# Design review: an antibody Fv against a regulator of ribonuclease activity B domain

A tryptophan, set between a serine and a glycine on a β-strand, was the landmark of this binding site. Around it lay acidic side chains, several valines and a helix near the N-terminus. The target was a regulator of ribonuclease activity B domain-containing protein from Gammaproteobacteria, and the binder was an antibody Fv of 228 residues.

Target sequence: MNFPDDTDGDVLRSLDESGFDFSKPTTIDFNIDFVSWPPHPDAISKLKEFAGAVEIYEPDEEYSGYVLFNIHQILSYELVIDTQENVTTLMAEYGGVCESWGVFS

Starting design: VH: QVQLVQSGAEVKKPGASVKVSCKAFGYTFADYSMHWVRQAPGQGLEWVGWISYRSGYTKYAQKFQGRVTMTRDTSISTAYMELSRLRSDDTAVYYCARAGYLNFVPFFNVWGQGTMVTVSS VL: DIQMTQSPSSVSASVGDRVTIACRASQDIGNGVNWYQQRPGKAPQLLIYAASRLQSGVPSRFSGSGSGTDFTLTINSLQPEDFATYYCQQGSGRPTTFGGGTKLEIK

Folding the sequences together gives this model.
């Protein structure tokens, strides 16, 4: 498969080279970082409407807090770009940024 | 060709600040995050922090909190690391590194040549 | 912080030898380990990511294995250019941390 030369395209190229099966749905996890903690309750409510469920990871003295959600779909470049952009737009007024994702094989 | 080119060696006195630059070539700078890693002479590698490509969001290792600032200027494809209140144990080679990611885990697949920062009285 | 304990700190070997370097994490990190080679006076270079995945252009004599807390880098049939210092790095936790390094020297 042929992917763009950017952060997301590089991940997809690496998965392709490792034999990842792009023909079947997979669980795709997305990370959201916030400029301040805790995120506004409305931010969490909107994410739950978007994704159904979210996982909230509280900060400790060593780490910032963050939020994860997942979707179960065919993995593609367009999907990961659109999801990150849409969620970042949705979270913008709450200081949230969605700019990383991952899959478990 | 993809490469990262860093500013030249610096000699500083304790209490001063240093700002190291890292200019990117051969790829779209705004599409990749930048990390900074240092290595004291004869010692191992130590992560300093990073700046994200989308938002310019930063995170620093705890020991550098309050002393380090990472910035970028996407118009000239350049990342910066400024370290203040220098002390002798800040003497190290400072590397910028572009990260790839797999399942949220960064791996550093492109490195600058390093910038030696020497802090001595 | 997740501590990475690397052993041995140095090893002396001959061309053609098989060398194994170990890295242990202070907690379960899945496969979130990367391996780097650093030649004297040079920046580190990525060898292995995600415990076992070879970076493009890395010779097949390098391999990585392990999951959870115990990880190994193996070099089969050591070559003259392999004499360097090797680092493991975890990226699953925050902050990312490196092992103390293993210096591989010619016997």
């Amino acid at each position: 498969m042929n992917f763009p030369d950017d952060t997301d395209g590089d991940v997809l190229r690496s998965l392709d080279e490792s034999g990842f099966d792009f023909s079947k749905p997979t669980t795709i996890d997305f990370n959201i970082d916030f400029v301040s903690w805790p995120p506004h309750p409305d931010a969490i409510s909107k994410l739950k409407e978007f994704a159904g469920a979210v996982e909230i990871y509280e900060p400790d003295e060593e780490y910032s807090g963050y939020v994860l959600f997942n979707i179960h779909q065919i993995l593609s470049y367009e999907l990961v770009i659109d999801t990150q952009e849409n969620v970042t737009t949705l979270m913008a007024e709450y200081g949230g940024v969605c700019e990383s994702w991952g899959v478990f094989s | 060709q993809v490469q990262l080119v860093q500013s030249g060696a610096e000699v500083k006195k304790p209490g001063a600040s240093v700002k190291v630059s890292c200019k990117a070539f051969g790829y779209t700078f705004a599409d990749y995050s930048m990390h900074w890693v240092r290595q004291a002479p004869g010692q191992g590698l130590e992560w300093v922090g990073w700046i994200s490509y989308r938002s310019g969001y930063t995170k620093y290792a705890q020991k550098f909190q309050g002393r380090v600032t990472m910035t970028r200027d996407t118009s000239i494809s350049t990342a910066y690391m400024e370290l203040s209140r220098l002390r002798s144990d800040d003497t190290a080679v400072y590397y910028c590194a572009r990260a790839g990611y797999l399942n949220f885990v960064p791996f550093f697949n492109v490195w600058g040549q390093g910038t030696m920062v020497t802090v001595s009285s | 912080d997740i501590q990475m304990t690397q052993s041995p700190s140095s090893v002396s070997a001959s061309v053609g030898d098989r060398v194994t370097i170990a890295c242990r994490a202070s907690q379960d990190i899945g496969n979130g380990v990367n391996w780097y080679q650093q030649r004297p006076g040079k920046a580190p270079q990525l060898l292995i990511y995600a415990a076992s995945r070879l970076q493009s252009g890395v010779p097949s004599r390098f391999s990585g294995s392990g999951s959870g807390t115990d990880f190994t880098l193996t070099i089969n049939s050591l070559q003259p250019e392999d004499f360097a210092t090797y680092y493991c790095q975890q990226g699953s936790g925050r902050p990312t941390t490196f092992g103390g390094g293993t210096k591989l020297e010619i016997k």

All structures and binding changes described here were computed predictions, not experimental observations. Numbering runs sequentially along each chain shown and follows no antibody scheme. Binder residues are marked heavy or light.

In the starting model, heavy CDR-H1 met the target's N-terminal stretch, and CDR-H2 reached from target Asp33 and Val35 across to Glu99 and Asp8. CDR-H3 lay against the strand bearing target Trp101, while the light chain touched target Ser18, Asp33, Tyr63 and Tyr66. Each round made one substitution in the parent, meaning the best design up to that point.

## 1. Heavy S55T

The heavy S55T variant was expected to bind more weakly than the parent. In CDR-H2, the serine had rested against target Val97 and hydrogen-bonded to Glu99. The variant could not be placed reliably, so its contacts were unknown. Threonine keeps the hydroxyl but branches at the β-carbon, and that shape may have suited the loop poorly. The serine stayed.

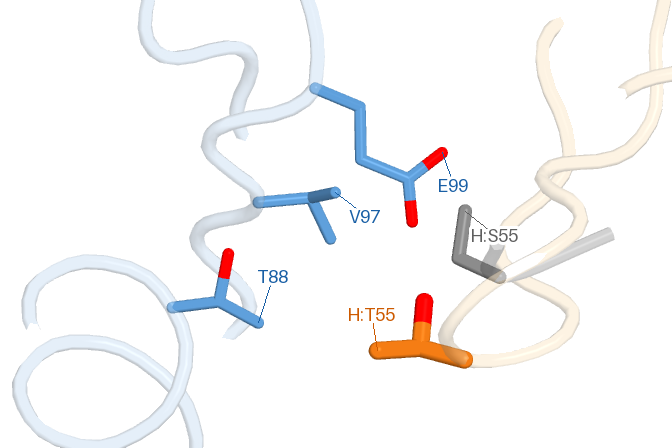
Heavy S55T, with the old side chain in gray, the new one in orange, and target Thr88, Val97 and Glu99 in blue. These views use one predicted model apiece and draw its polar contacts as dashes; a bond that most other predictions lack is treated as absent in the text.

## 2. Heavy F104Y

With heavy F104Y, the binder was predicted to bind less tightly. This CDR-H3 phenylalanine had lain across two target strands, covering Asp29 to Asn31 and Ser100 to Gly102. No trustworthy structure emerged for the tyrosine variant. One possibility was that the added hydroxyl found neither room nor a hydrogen-bond partner. The substitution was dropped.

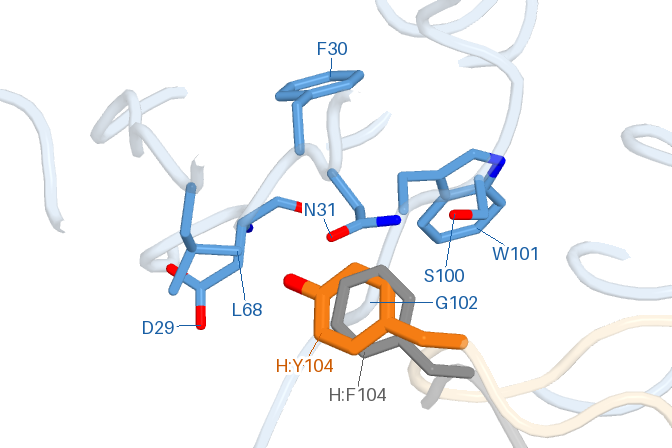
Heavy F104Y with target Asp29, Phe30, Asn31, Trp101 and Gly102.

## 3. Heavy Y57V

The binder bearing heavy Y57V was predicted to hold the target about as well as the parent. The CDR-H2 tyrosine had leaned on target Asp33 and Val35, whereas valine touched Val35 and Val97. Aliphatic contact with the two target valines apparently made up for the missing ring. With no advantage, the substitution was not carried forward.

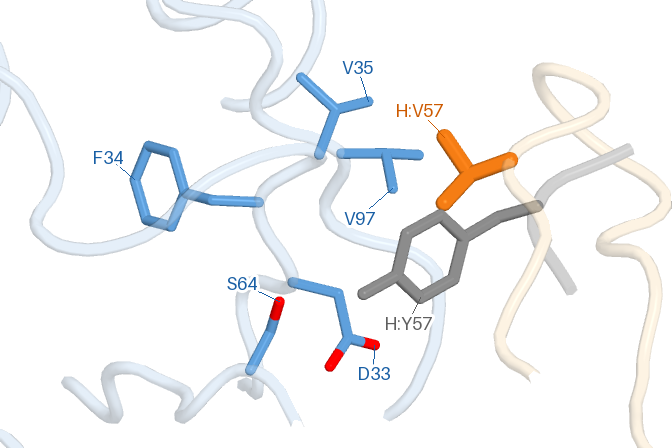
Heavy Y57V with target Asp33, Val35 and Val97.

## 4. Heavy Y32W

For heavy Y32W, the predicted outcome was a large loss of affinity. The CDR-H1 tyrosine had nestled against target Asp5, Asp6, Thr7 and Asp10, hydrogen-bonding to Asp10 and to the backbone of Asp5 and Asp6. Tryptophan is bulkier and has no hydroxyl, so it probably could not reproduce that network, although its placement was too uncertain to confirm this. The parent was retained.

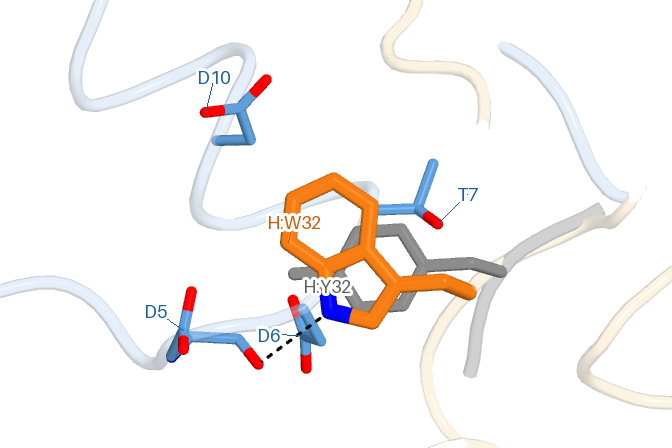
Heavy Y32W with target Asp5, Asp6, Thr7 and Asp10.

## 5. Heavy P106Y

For the heavy P106Y variant, binding was expected to be much stronger than the parent's. The CDR-H3 proline had made no consistent contact, and the tyrosine only grazed target Ser100. Nearby, heavy Tyr101 gained packing against target Val11 and Ser100. Meanwhile, heavy Lys59 lost its salt bridge to target Asp33, and light Arg94 came away from target Tyr66.

The new ring's own contact seemed too slight to explain so large a gain. Replacing proline may have let the loop settle differently and seat heavy Tyr101 better. This variant became the parent.

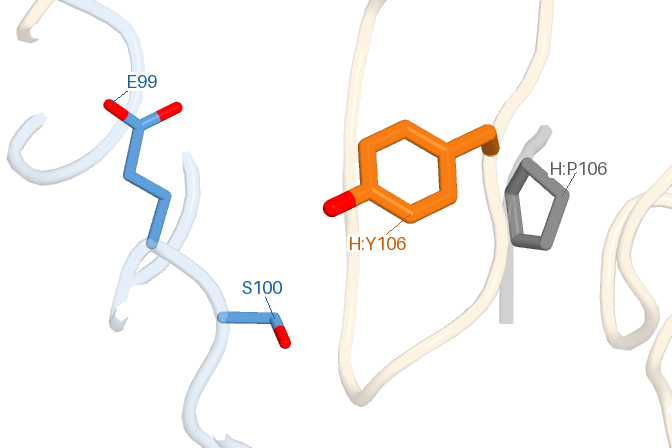
Heavy P106Y with target Glu99 and Ser100.

## 6. Heavy Y101R

With heavy Y101R, the binder was expected to bind far less tightly. The CDR-H3 tyrosine had been in contact with target Thr7, Val11 and Ser100, linking the helix to the strand. The arginine variant gave no dependable binding geometry. A flexible, charged side chain was plausibly a poor replacement for a ring among these uncharged residues, and the tyrosine was kept.

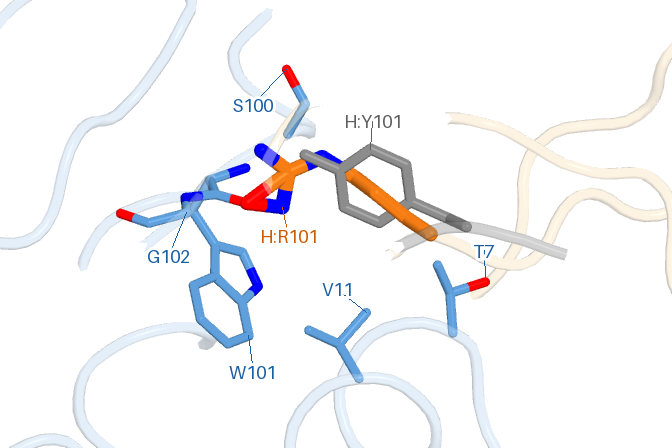
Heavy Y101R with target Thr7, Val11, Ser100 and Trp101.

## 7. Heavy Y57L

The binder carrying heavy Y57L was predicted to grip the target better than the parent. In that parent, the tyrosine touched target Val35 and Val97 and hydrogen-bonded to the Val35 backbone. Leucine gave up the bond and kept both nonpolar contacts. Since valine had merely matched tyrosine in an earlier background, leucine's longer aliphatic reach may have fitted this patch more closely. The substitution joined heavy P106Y in the new parent.

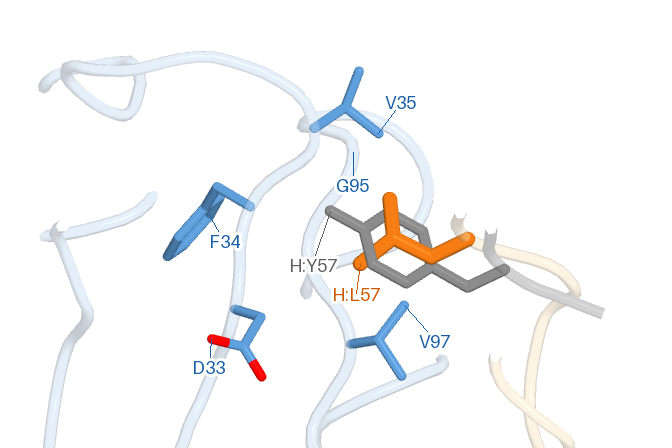
Heavy Y57L with target Phe34, Val35 and Val97.

## 8. Heavy S52Y

Heavy S52Y brought a predicted loss of affinity. The CDR-H2 serine had hydrogen-bonded to target Glu99. Tyrosine instead pressed against Val97 and Glu99 and bonded to the Cys98 backbone. Target Glu99 gained a hydrogen bond from heavy Tyr106 and a salt bridge from light Arg94, but heavy Arg54 and Ser55 lost their packing against target Glu99 and Val97, respectively. The new contacts apparently did not repay the loss of a small, well-placed hydroxyl. The parent stood.

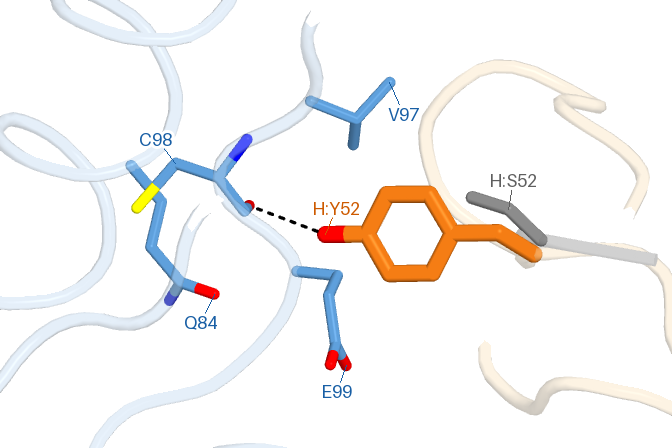
Heavy S52Y with target Val97, Cys98 and Glu99.

## 9. Light R94K

For the light R94K variant, expected binding was on par with the parent's. At this CDR-L3 position, both residues formed a salt bridge with target Asp33 and a backbone-to-backbone hydrogen bond with Ser64. Lysine lost the packing against target Tyr63 and added a hydrogen bond involving Ser64. Either positive side chain seemed adequate, and arginine remained.

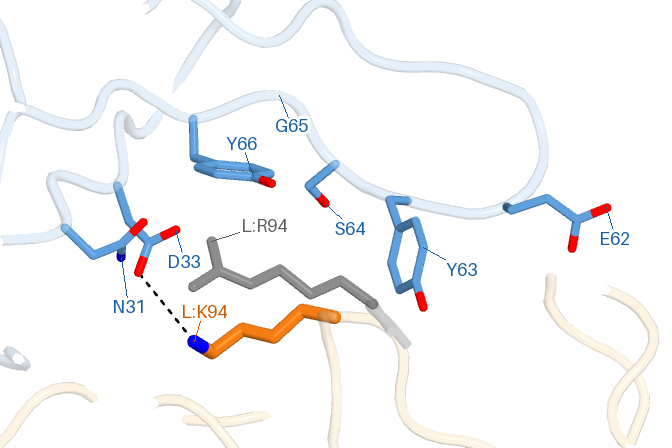
Light R94K with target Asp33, Tyr63 and Ser64.

## 10. Heavy F104V

With heavy F104V, the binder was predicted to bind much less tightly. The ring had spread over target Asp29, Asn31, Ser100, Trp101, Gly102 and Phe104. Valine only brushed Asn31, Trp101 and Gly102, and neighboring heavy Asn103 lost its contact with target Phe104. Taken with the tyrosine result, this suggested a surface suited to a broad, flat ring with no polar tip. The substitution was discarded.

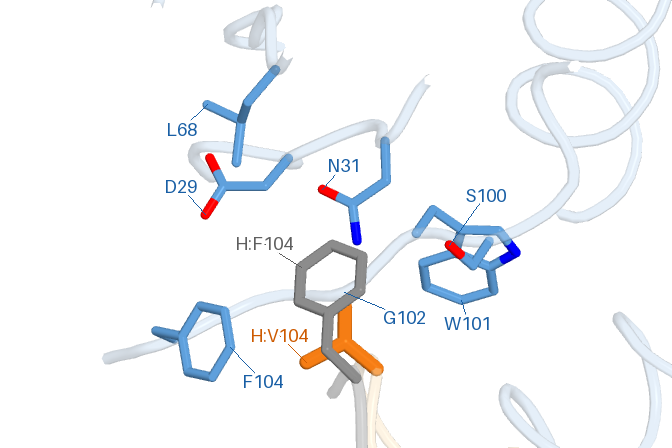
Heavy F104V with target Asp29, Asn31, Trp101, Gly102 and Phe104.

## 11. Heavy Y53K

The binder bearing heavy Y53K was predicted to stick to the target less well than the parent. The CDR-H2 tyrosine had lain against target Thr7 and hydrogen-bonded to Asp8. Lysine made a salt bridge with Asp8, along with packing and a backbone hydrogen bond to Glu99. Heavy Tyr101 gained a bond to target Asp8, while heavy Tyr32 lost one to the target's Asp6 backbone. Pairing charges means stripping water from both, so the bridge may have been worth less than the lost contacts. The parent was unchanged.

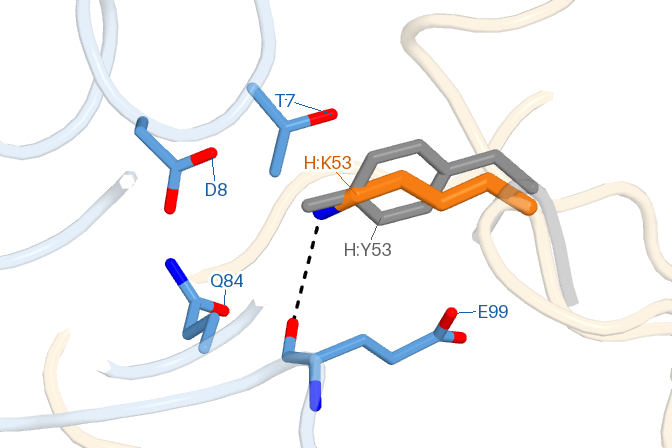
Heavy Y53K with target Thr7, Asp8 and Glu99.

## 12. Heavy N103E

For heavy N103E, the computed outcome was a loss of affinity. The CDR-H3 asparagine had hydrogen-bonded to the backbone of target Val103 and touched target Phe104. Glutamate kept only the latter contact, and the bond between heavy Tyr101 and target Trp101 also disappeared. A carboxylate cannot donate a hydrogen bond as an amide can, and its charge was probably unwelcome on this acidic target. Asparagine was retained.

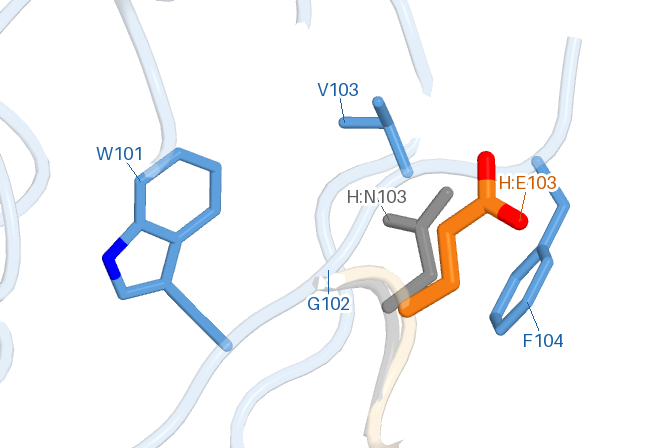
Heavy N103E with target Trp101, Val103 and Phe104.

## 13. Heavy R54N

The heavy R54N variant was expected to bind more weakly than the parent. Arginine had reached from CDR-H2 to form a salt bridge with target Asp8, while lying along Gln84 and Glu99. Asparagine preserved only the Glu99 contact. Both charge and length probably mattered, though this substitution could not separate them. It was not adopted.

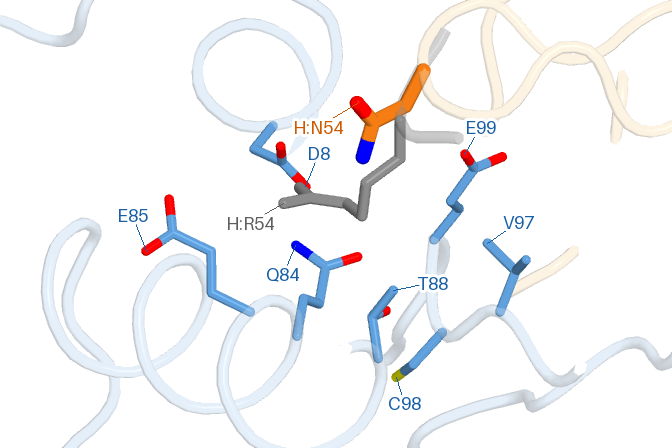
Heavy R54N with target Asp8, Gln84 and Glu99.

## 14. Heavy S52H

With heavy S52H, the binder was expected to bind less tightly. Histidine sat against target Val97 and Glu99 without the serine's hydrogen bond to Glu99. Heavy Arg54 lost its packing there and paired with target Glu85, light Arg94 paired with target Glu99, and heavy Tyr32 gained contact with target Asp5. As in round 8, a ring seemed to disturb an arrangement that serine served better, despite the added contacts. The serine stayed.

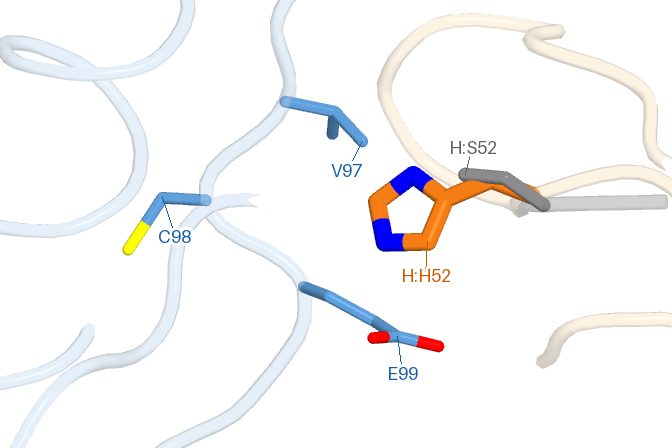
Heavy S52H with target Val97, Cys98 and Glu99.

## 15. Heavy L102Q

The binder carrying heavy L102Q was predicted to hold the target less well than the parent. The CDR-H3 leucine had rested on Leu15 in the target's helix. Glutamine hydrogen-bonded to target Ser14 instead, as did light Arg53, and heavy Asn103 lost touch with target Phe104. Polar bonds must compete with water, and here they were probably a poor trade for hydrophobic contact. The parent was kept.

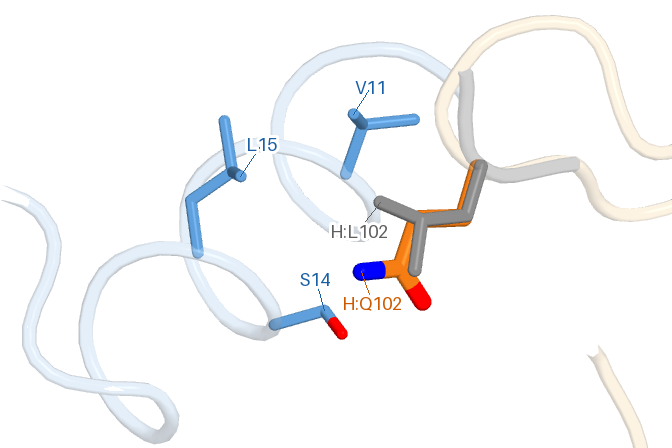
Heavy L102Q with target Val11, Ser14 and Leu15.

## 16. Heavy S55F

For heavy S55F, the prediction was essentially no change in affinity. In this parent the serine touched only target Val97. Phenylalanine covered Thr88, Val97 and Glu99 and made a backbone hydrogen bond to Glu99, yet the wider contact earned nothing. The position evidently had room, so threonine's earlier penalty was unlikely to reflect size alone. The substitution was not carried forward.

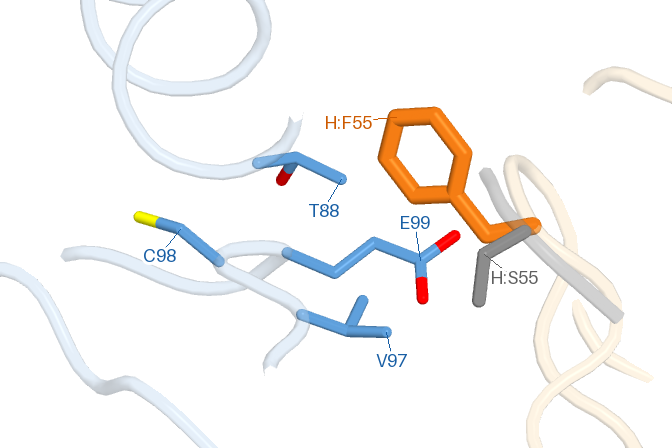
Heavy S55F with target Thr88, Val97 and Glu99.

## 17. Heavy A99G

For the heavy A99G variant, binding was expected to be far stronger than the parent's. Neither residue, at the base of CDR-H3, made a lasting contact with the target. Elsewhere, heavy Ser52 gained packing against target Val97, and heavy Leu102 against target Ser14. These modest additions did not explain the size of the gain. Removing a methyl group and freeing the backbone may have helped the loop seat itself. This variant became the parent.

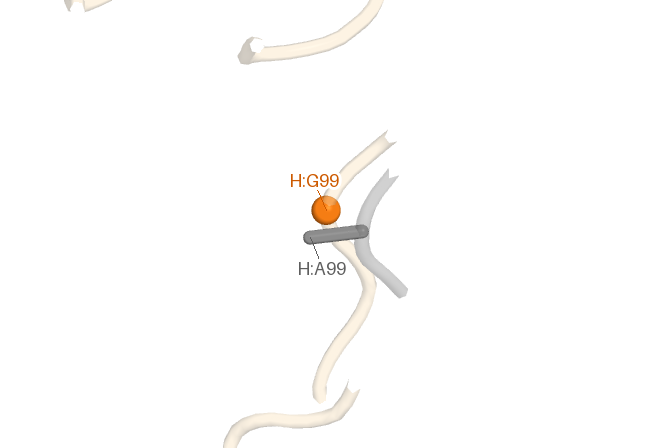
Heavy A99G, with no target residue near enough to be drawn.

## 18. Heavy Y101R

With heavy Y101R, now made in a parent that included heavy Y57L and A99G, the binder was predicted to bind far less tightly. The tyrosine had fitted against target Thr7, Val11, Ser100 and Trp101, hydrogen-bonding to both the backbone and side chain of Trp101. Arginine kept Val11, Ser100 and the backbone bond, and added a salt bridge to target Asp8.

Heavy Asn103 gained contact with target Gly102, but heavy Ser52 parted from target Val97 and heavy Tyr53 from target Glu99. The result agreed with round 6 and suggested that a charge pair could not replace the ring's fit. The parent was retained.

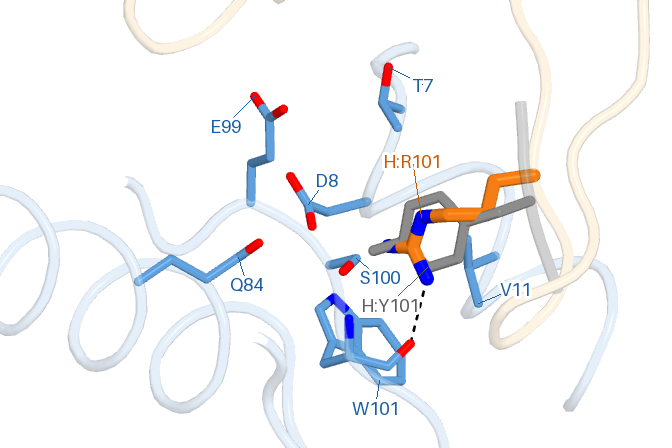
Heavy Y101R with target Thr7, Asp8, Val11, Ser100 and Trp101.

## The resulting design

The best design overall came from round 17 and carried heavy Y57L, A99G and P106Y. It was predicted to bind far better than the start, and its interface was modeled with confidence.

Final design: VH: QVQLVQSGAEVKKPGASVKVSCKAFGYTFADYSMHWVRQAPGQGLEWVGWISYRSGLTKYAQKFQGRVTMTRDTSISTAYMELSRLRSDDTAVYYCARGGYLNFVYFFNVWGQGTMVTVSS VL: DIQMTQSPSSVSASVGDRVTIACRASQDIGNGVNWYQQRPGKAPQLLIYAASRLQSGVPSRFSGSGSGTDFTLTINSLQPEDFATYYCQQGSGRPTTFGGGTKLEIK

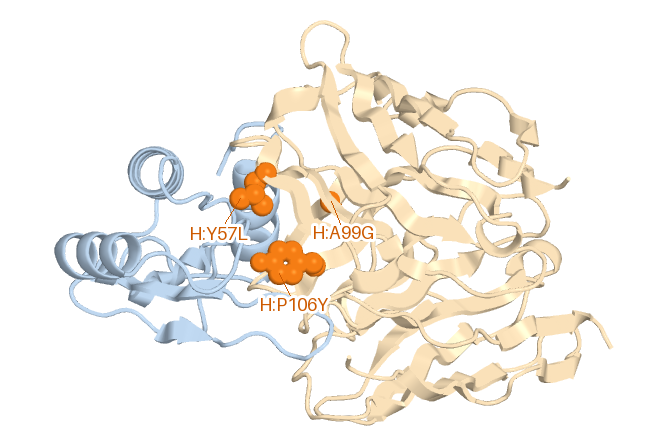
The whole final complex, with the target in pale blue, the binder in pale orange, and side chains that differ from the start as orange spheres.

## What this target wants from a binder

The predictions favored three aromatic anchors. Heavy Tyr32 offered a ring and hydroxyl to target Asp6, Thr7 and Asp10. Heavy Tyr101 spanned target Val11 and Trp101, and heavy Phe104 covered the strands around target Asn31 and Gly102. Every replacement tried at these positions lowered predicted affinity, even when it was another aromatic.

Around them, the predictions favored leucine at heavy 57, against target Val35 and Val97, and at heavy 102, against target Leu15. The preferred polar residues were a small serine at heavy 52 for target Glu99, tyrosine at heavy 53 and a long, positive arginine at heavy 54 for target Asp8, and asparagine at heavy 103 for the target's Val103 backbone. Light 94 accepted arginine or lysine opposite target Asp33, and heavy 55 tolerated phenylalanine but not threonine.

The largest predicted gains came from glycine at heavy 99 and tyrosine at heavy 106, flanking the contact residues of CDR-H3. They may have acted through loop shape, although heavy Tyr106 also packed against and hydrogen-bonded to target Ser100 in the final model.

The predictions argued against rings at heavy 52, a negative charge at heavy 103 and a polar replacement at heavy 102. Although the target was acidic, they also disfavored exchanging the tyrosines at heavy 53 and 101 for positive side chains, even where a new salt bridge formed.